An exposed β-strand poses a two-part chemical problem: a partner must meet its backbone hydrogen-bonding groups while fitting side chains against the greasy and polar surface on either side. Our target, a bifunctional lysine-specific demethylase and histidyl-hydroxylase, offers such a strand to an 84-residue minibinder. Every structure and every verdict on binding here comes from computation, not experiment.

Target sequence: MPDFKGLLDPSELAGLACDAEVPSRLIQFDPARQQEGDGWQVAQGPFDDEDFAALPAQHWTLLVQGVNHVLPEAQALLAQFNFIPNARLDDVMVSYAPTGGGVGAHIDSYDVFLLQGAGKRRWRISQQTDLRLIPGAPLRILSHFECEQEWVLEPGDMLYLPPNVAHWGISEDDDCMTYSIGFRAPAARELAIEFLDACRQEGVPDELYRDPDLQPVADSAEIDAVMVANVAEMLRRLSWPPAQLGPFLAKYFSEPKAYVVFSSNRKLSMEKFSQRVTQNGVVMDLQAQMLHWQGQYFINGDIVTAPGEAAPLLNLLANQRRLTVSDCQDEAMRYLMPWLHDVHLSGYIHFPEKTA

Starting binder: MYITVTTTFKSEPGKVTETAFLRDEDGKIISKTKETDAKEGTNELEYEFEVPGGNYVPYVQYDKPELIKNTIILYRPSKEPRSS

Predicted starting complex, target first:
């Protein structure tokens, strides 16, 4: 990112860490005891001025998650990564650390872009397969690290790491700030569990086990190969076609994080609401995500119930996170307006701030 | 600006051809190709691109598309040399 100089100063980040609706953590360690689990401490936010005043000069880190949910500039930063599917988006996390601060050597289960905003951070990288952790640590810290590559990142530098690449970032300045842009890489196990759970109410047959050719058994306590084969065939007959997976994925990836709370907007009459939309346009809440599969749209895990004629406007809203005043002049708007009215009340969309 | 692309891939012994691409915002593509005699297991290749400032999307292709790979990318807007 040429010319990137950060989005927040340290005081603004600390201010976010004082907000109960913004997840944050303070991580401290004793440099002499980094290989011991009790040499590390993690505190969960929100914090206050006394918490910050009590911090030592070195060897700690403030992490603030979901900055894109509260800062429009962070959402704009995340949007620059739109060459990656929106379903993969996780968040922008911002860290502050004085000299020596960091979270230890670790791996992540997600893709990450590490964008340096202020100060310098040394990154050590390893493709090592030894992933053993320090026992008893409040973080998942690797017990051994074999550095294979190393760089010092300066403001504007960015490092991309795929999942499961071991890395260790150490602040080399008193005011080191790093912007971590993360992308979800859910495991097959998680997707399988969530998909079957989504199908539990519908789409899973109520077929009973059958063994019409059962013969007398010699070992009644045995699960034998015949029963295993019969159950394997039952499970194989369950079919999960792309037509069922598509809507599931659009719902799953659009669901907000567990800590997200949307604030309702004031209810307006349909007439007044329509007037405001055509005069001001609308913007999607910073916490909202909208995805689609083959003309079916989902926002925050909820299916969009607008007529098919609204699809061009829904596509704009999903990709641009707004409908401009010009967009709202489109004839198709009459098909979208009732749905916009509903989701505005829910806090999923808002009127842009009037500045002129 | 400088963009360093480091790839690792798992392979059987033999020749592997890898191409690293950068695509700019206008869709223009810059590429570099390397051929290597792959070792059994993990192999590593590195590319350095010097390009005008801007946003670039990197990607990598192999003549053997089934290869398992990881890609690490370092973006540096400064003109200072990277350590070798």
């Amino acid at each position: 990112m040429p010319d990137f100089k950060g989005l927040l100063d340290p005081s603004e980040l600390a201010g976010l860490a004082c907000d109960a609706e913004v997840p944050s953590r303070l991580i401290q360690f004793d440099p002499a005891r980094q290989q011991e689990g009790d040499g590390w401490q993690v505190a969960q936010g929100p914090f206050d001025d006394e918490d910050f005043a009590a911090l030592p000069a070195q060897h700690w880190t403030l992490l603030v998650q979901g900055v894109n949910h509260v800062l429009p500039e962070a959402q704009a930063l995340l949007a620059q990564f739109n060459f990656i599917p929106n379903a993969r988006l996780d968040d922008v996390m911002v860290s502050y650390a004085p000299t020596g601060g960091g979270v230890g050597a670790h791996i992540d289960s997600y893709d990450v872009f590490l964008l340096q905003g202020a100060g310098k951070r040394r990154w050590r990288i390893s493709q090592q397969t030894d992933l053993r952790l320090i026992p008893g640590a409040p973080l998942r810290i690797l017990s051994h690290f074999e550095c294979e590559q190393e760089w010092v990142l300066e403001p504007g530098d960015m490092l991309y790491l795929p999942p499961n690449v071991a890395h260790w970032g150490i602040s080399e300045d008193d005011d080191c700030m790093t912007y971590s842009i993360g992308f979800r890489a859910p495991a097959a196990r998680e997707l399988a569990i969530e998909f079957l759970d989504a199908c539990r109410q519908e789409g899973v047959p109520d077929e009973l086990y059958r063994d019409p050719d059962l013969q007398p058994v010699a070992d009644s306590a045995e699960i034998d190969a015949v029963m295993v084969a019969n159950v394997a065939e039952m499970l194989r007959r369950l079919s999960w076609p792309p037509a069922q997976l598509g809507p599931f994925l659009a719902k799953y990836f659009s669901e907000p994080k567990a800590y997200v709370v949307f604030s309702s907007n004031r209810k307006l009459s349909m007439e007044k609401f329509s007037q405001r939309v055509t005069q001001n346009g609308v913007v999607m809440d910073l916490q909202a995500q909208m995805l689609h599969w083959q003309g079916q749209y989902f926002i925050n895990g909820d299916i969009v119930t607008a007529p098919g004629e609204a699809a061009p406007l829904l596509n704009l809203l999903a990709n641009q996170r707004r409908l401009t005043v010009s967009d709202c002049q489109d004839e198709a708007m009459r098909y979208l307006m009732p749905w916009l009215h509903d989701v505005h009340l829910s806090g999923y969309i808002h009127f842009p701030e009037k500045t002129a | 600006m400088y963009i360093t692309v480091t790839t690792t891939f798992k392979s059987e012994p033999g020749k592997v051809t890898e191409t690293a691409f950068l695509r700019d915002e206008d869709g223009k593509i810059i590429s570099k190709t390397k051929e290597t005699d792959a070792k059994e297991g993990t192999n590593e290749l590195e590319y350095e691109f010097e390009v005008p400032g801007g946003n670039y999307v990197p990607y990598v292709q192999y003549d053997k598309p089934e290869l398992i790979k990881n890609t690490i990318i370092l973006y540096r807007p400064s003109k200072e040399p990277r350590s070798s």

At the outset, binder Ile73 and Tyr75, in strand 6, pair their backbones with target Tyr160 and Met158. This is our first working design. Throughout, changed residues belong to the binder, and the partners they touch belong to the target.

Round 1 makes T6P, N70Q, I72T and R76P. Thr6 grazes Gln149, Asn70 rests on Pro162, Ile72 meets Leu161, and Arg76 hydrogen-bonds to the Val152 backbone. Honestly, the mutant looks like a large step backward in predicted binding. No reliable placement emerges. Proline lacks a backbone NH, so adding it to strands 1 and 6 may disrupt the sheet.

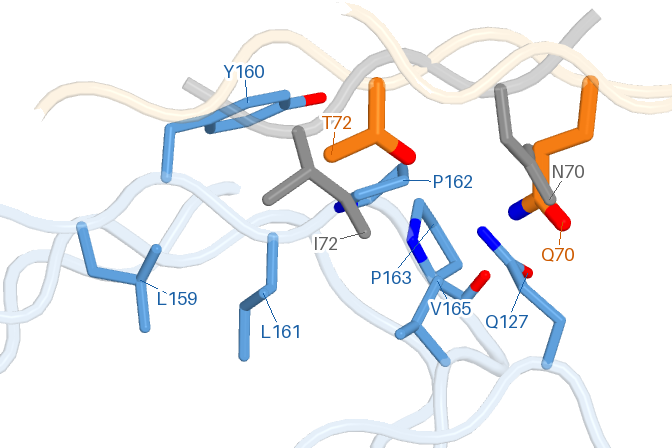
I72T and N70Q, overlaid on the earlier pose near target Leu161 and Pro162, with old side chains gray, new ones orange and target residues blue. Here and below, any dashes link polar atoms that lie close in one sampled model; the text counts only contacts that most of the models share.

Round 2 tries T71A, I73R and L74W. Thr71 skims Tyr160 and Pro162, Ile73 pairs with Tyr160, and Leu74 touches Trp151 and Leu159. These changes yield a binder predicted to be about equivalent to the working design, which stays. The pose shifts and Trp74 loses Leu159, but Arg73 keeps the pairing, as suits a bond made by the backbone.

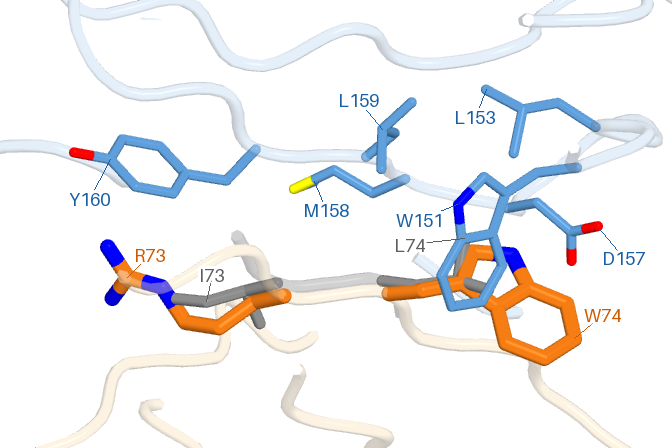
L74W and I73R beside target Trp151, Leu159 and Tyr160.

Round 3 brings N55T, V57A and Y75L. Asn55 brushes Met1 and Gln80, Val57 contacts Phe83, and Tyr75 lies along Met158. This trio vs. the working design: predicted to be much stronger, and all are carried forward. Thr55 settles against Met1 and Gln80, bonding to the latter through its backbone, while Ala57 reaches Phe81 as well as Phe83. Leu75 preserves the pairing. Binder Pro58 gains Phe113 and Met158, and binder Arg23 bonds to Asn82. Smaller side chains may allow closer seating, though no single change can claim the credit.

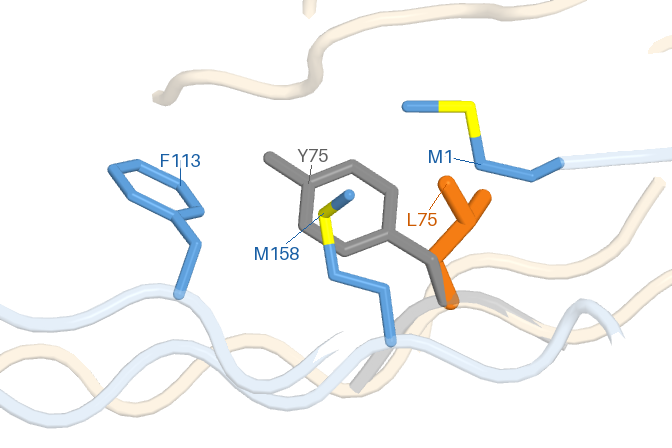
Y75L among target Met1, Phe113 and Met158.

Round 4 combines G53K, G54F, A57F and I72Y. The glycines lie lightly against the target's N-terminus, Ala57 meets Phe81 and Phe83, and Ile72 meets Leu161. Honestly, the prediction looks like a major setback. Tyr72 spreads over a broad patch including Trp151, but Phe57 scarcely reaches Phe83 and binder Thr55 loses its backbone bond to Gln80. Bulk at 54 and 57 may pry this side away.

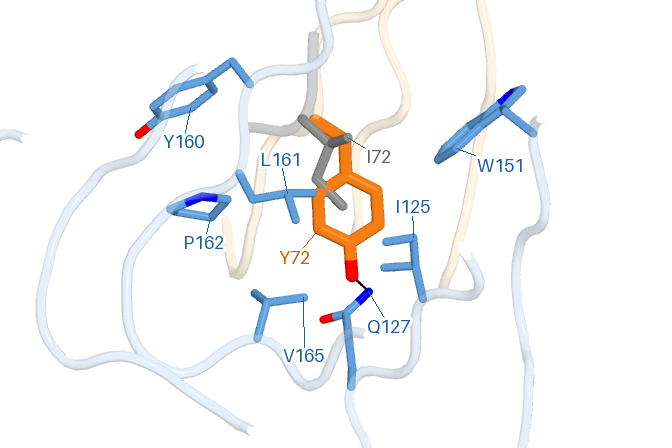
I72Y amid target Ile125, Gln127, Trp151 and Leu161.

Round 5 tests R23K, L75I and P81R. Arg23 bonds to Asn82 and touches Phe83, Leu75 pairs with Met158, and Pro81 has no lasting partner. Applied to this binder, the changes yield a looser predicted complex. Arg81 forms a salt bridge with Asp157 and Ile75 keeps the pairing, but Lys23 loses Asn82. An exposed salt bridge may not repay that loss.

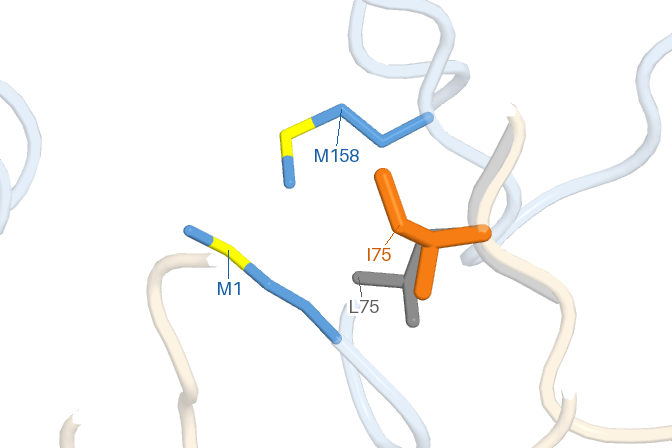
L75I next to target Met1 and Met158.

Round 6 makes T6V, E25A, L75Y and P77V. Thr6 now bonds to Gln149, Glu25 touches Gln80, Leu75 lies along Met158, and Pro77 contacts Pro2, Gly156 and Asp157. This set vs. the working design: stronger by prediction, so it becomes the working design. The restored Tyr75 touches Met1 and bonds to its backbone. Val77 also reaches Met1 and makes a backbone hydrogen bond to Asp157, plausibly using the NH that proline lacks. Val6 and Ala25 contribute little contact, while binder Thr8 trades Gln127 for Gln149. Better anchoring of strand 6 may explain the gain.

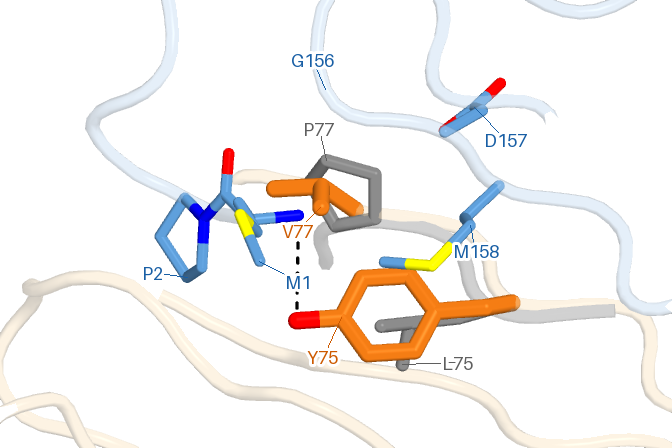
L75Y and P77V against target Met1, Pro2, Asp157 and Met158.

Round 7 introduces G54N, P58V and R76V. Gly54 shares backbone hydrogen bonding with Asp3, Pro58 sits against Phe113 and Met158, and Arg76 bonds to Val152 and salt-bridges Asp157. Honestly, this mutant looks far weaker in the model. The pose moves, Asn54 lets go of Asp3, Val58 loses its partners, and Val76 only brushes Asp157. Valine offers neither arginine's reach nor its charge, though any of these losses could matter.

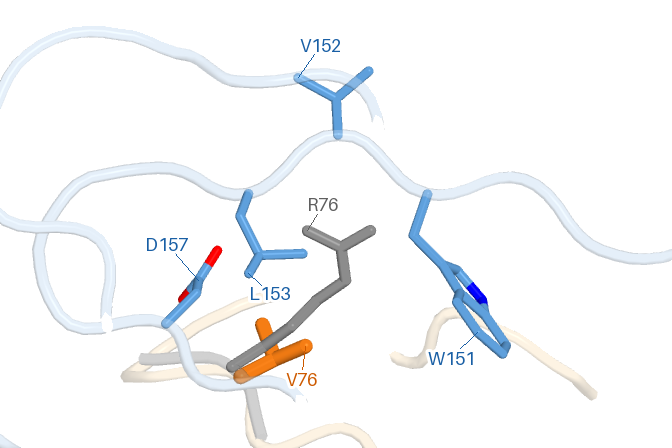
R76V near target Val152 and Asp157.

Round 8 applies G54S, Y56K and Y59A. Gly54 holds Asp3, Tyr56 leans on Pro2, and Tyr59 contacts Phe83. Together they yield a far looser predicted binder, with no dependable docking. Removing the rings may cost both nonpolar contact and fold stability, and the loop may need glycine's flexibility.

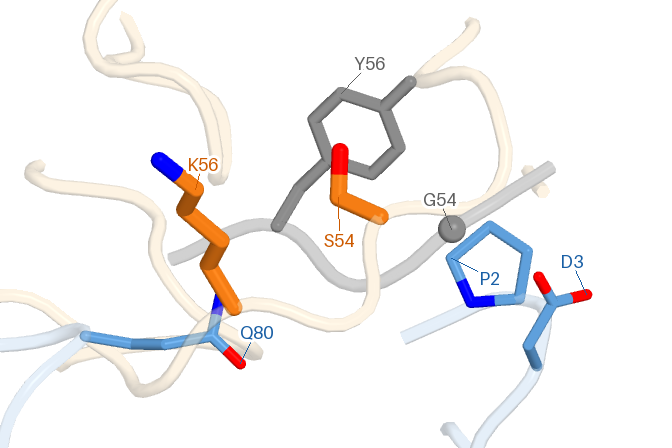
Y56K and G54S, overlaid on the earlier pose by target Pro2, Asp3 and Gln80.

Round 9 makes G54W, Y56L, A57T and V77K. Gly54 and Tyr56 engage the target's N-terminus, Ala57 meets Phe81 and Phe83, and Val77 touches Met1, Pro2 and Gly156. This variant vs. the working design: much weaker, as computed. Its position is uncertain, so crowding at 54 and 57 is only a guess.

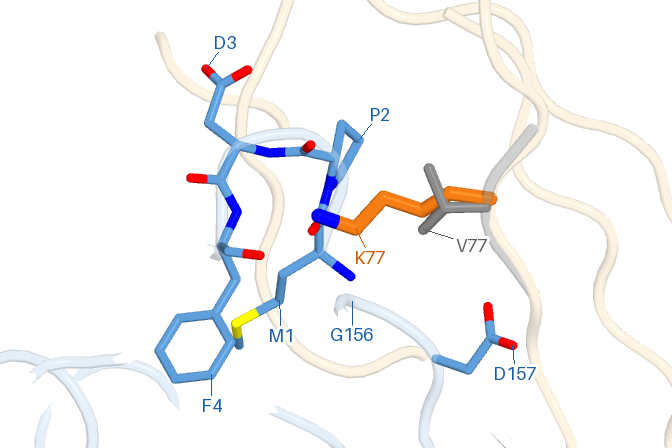
V77K, overlaid on the earlier pose near target Met1, Pro2 and Asp157.

Round 10 tries I72L, L74Y and Y75R. Ile72 contacts Ile125 and Leu161, Leu74 meets Trp151, and Tyr75 spans Met1 and Met158. Honestly, predicted binding takes a long step backward, and the model finds no convincing arrangement. Charge between the methionines may be unwelcome. Size alone at 74 is a less persuasive cause, since tryptophan was accommodated earlier.

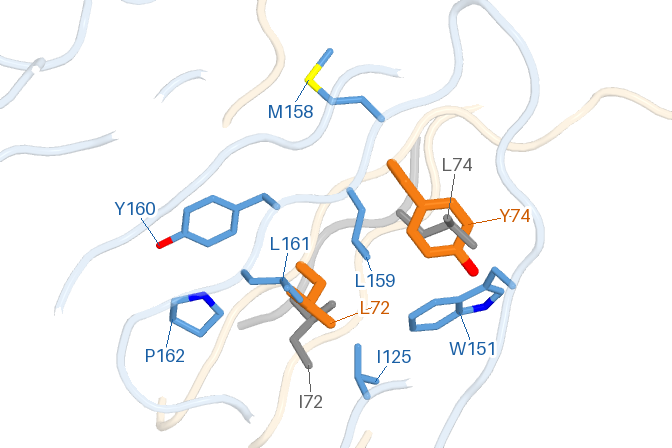
I72L and L74Y, overlaid on the earlier pose by target Ile125, Trp151 and Leu161.

Round 11 combines K10G, A25M and Y75F. Lys10 touches Gln127, Ala25 grazes Gln80, and Tyr75 bonds to the Met1 backbone. The changes yield a binder expected to be much looser. Met25 gains Gln80, but Gly10 loses Gln127, Phe75 loses Met1, and binder Thr55 loses its backbone bond to Gln80. The missing hydroxyl may contribute, although Leu75 served without one in round 3.

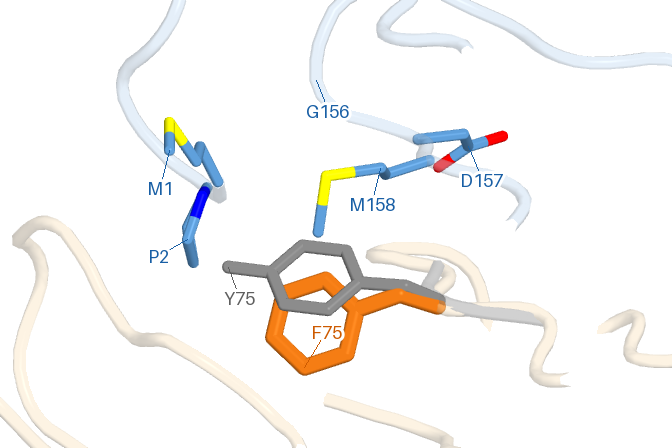
Y75F beside target Met1 and Met158.

Round 12 brings M1R, T8S, I72T and V77S. Binder Met1 touches Pro2, Thr8 bonds to Gln149, Ile72 meets Ile125 and Leu161, and Val77 contacts Met1, Pro2 and Gly156. This set vs. the working design: predicted weaker. Arg1 salt-bridges Asp3, Ser8 keeps its bond, and Thr72 keeps its neighbours, but Ser77 loses Met1 and Gly156. Reduced nonpolar burial is a plausible cause.

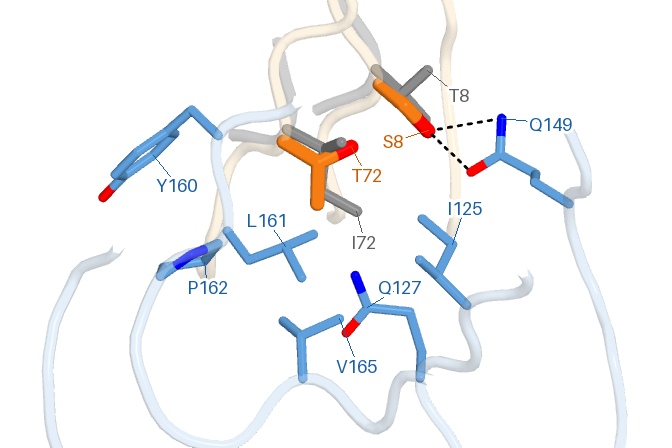
I72T and T8S near target Ile125, Gln149 and Leu161.

Round 13 tests Y56F, N70F and I73D. Tyr56 leans on Pro2, Asn70 bonds to Gln127, and Ile73 pairs with Tyr160. Honestly, the modelled mutant looks like a step backward. Phe56 keeps Pro2, but Phe70 cannot make the Gln127 bond, and binder Tyr75 loses Met1. Asp73 still pairs, though aspartate's poor strand propensity may exact a price.

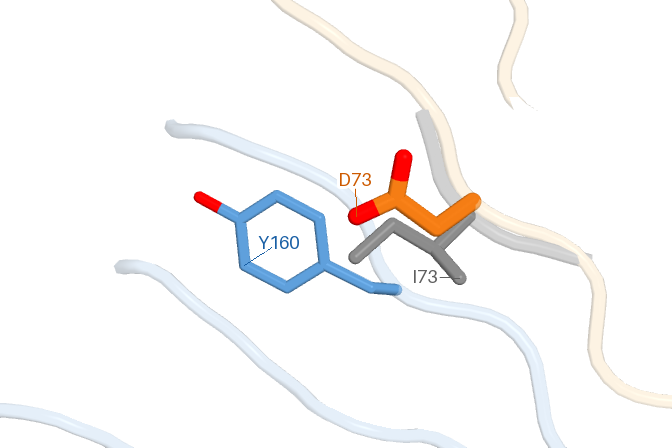
I73D alongside target Tyr160.

Round 14 makes T8L, V51I and Y56F. Thr8 bonds to Gln149, Val51 skims Pro2, and Tyr56 rests on it. Applied to this binder, they yield looser predicted binding. Leu8 gains Trp151 but gives up the hydrogen bond, Ile51 remains peripheral, and binder Arg23 loses Asn82 and Phe83. Phe56 drifts off Pro2, which it held in round 13, so the contacts point to no single cause.

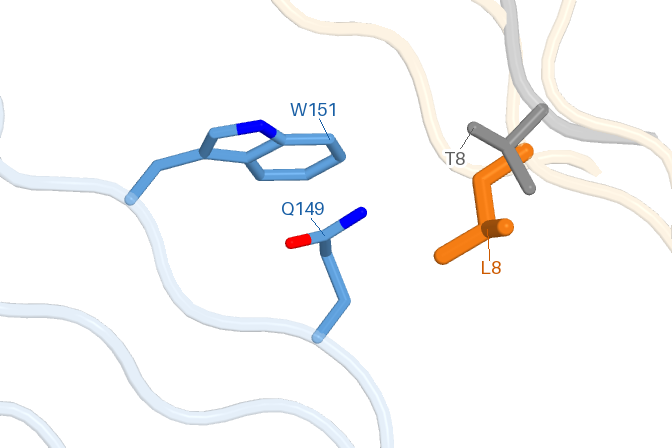
T8L by target Gln149 and Trp151.

Round 15 applies A25S, A57V, Y59F and V77P. Ala25 grazes Gln80, Ala57 and Tyr59 meet Phe83, and Val77 bonds to Asp157 through its backbone. This variant vs. the working design: far weaker in prediction. The pose shifts, Ser25, Val57 and Phe59 lose steady contact, and Pro77 lacks the backbone bond. Reverting 57 and 77 plausibly undoes earlier gains.

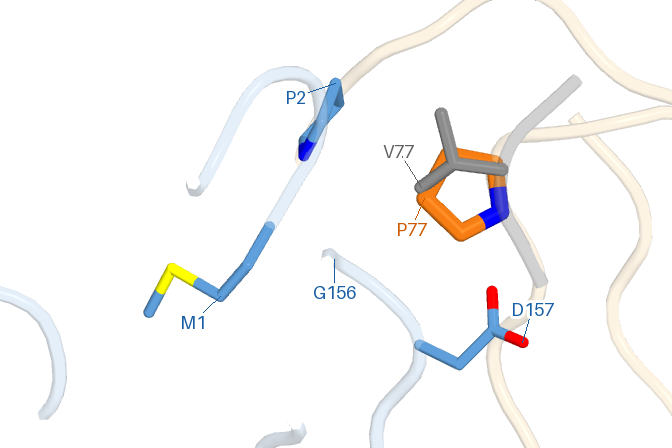
V77P near target Met1, Pro2, Gly156 and Asp157.

The best design overall comes from round 6. It carries T6V, E25A, N55T, V57A and P77V, has a confidently modelled interface, and is predicted to bind far better than the start.

Final binder: MYITVVTTFKSEPGKVTETAFLRDADGKIISKTKETDAKEGTNELEYEFEVPGGTYAPYVQYDKPELIKNTIILYRVSKEPRSS

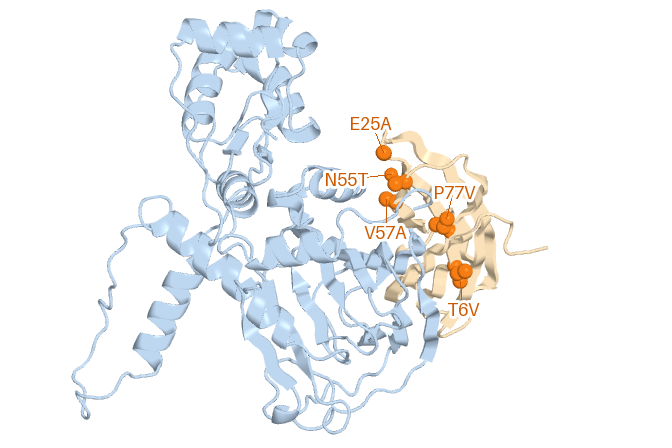
The final complex, with the target pale blue, the binder pale orange and side chains that differ from the start as orange spheres.

What does this target want? The predictions favor a binder strand pairing with target Tyr160 and Met158 through positions 73 and 75, with valine at 77 adding a backbone bond to Asp157. Along it, they favor nonpolar Ile72 and Leu74 against target Ile125, Leu161 and Trp151, Tyr75 reaching target Met1, and a long cationic Arg76 for Asp157.

Nearby, the favored binder presents Gly54 to Asp3, Thr55 to Gln80, a small Ala57 to Phe81 and Phe83, and Pro58 to Phe113, with tyrosines at 56 and 59. Binder Thr8, Arg23 and Asn70 supply hydrogen bonds to the target's amide side chains.

The predictions disfavor replacing Gly54, enlarging Ala57, putting proline in strand 6, and swapping nonpolar contacts for polar ones. Because changes always come in groups, these preferences remain inferences about each position.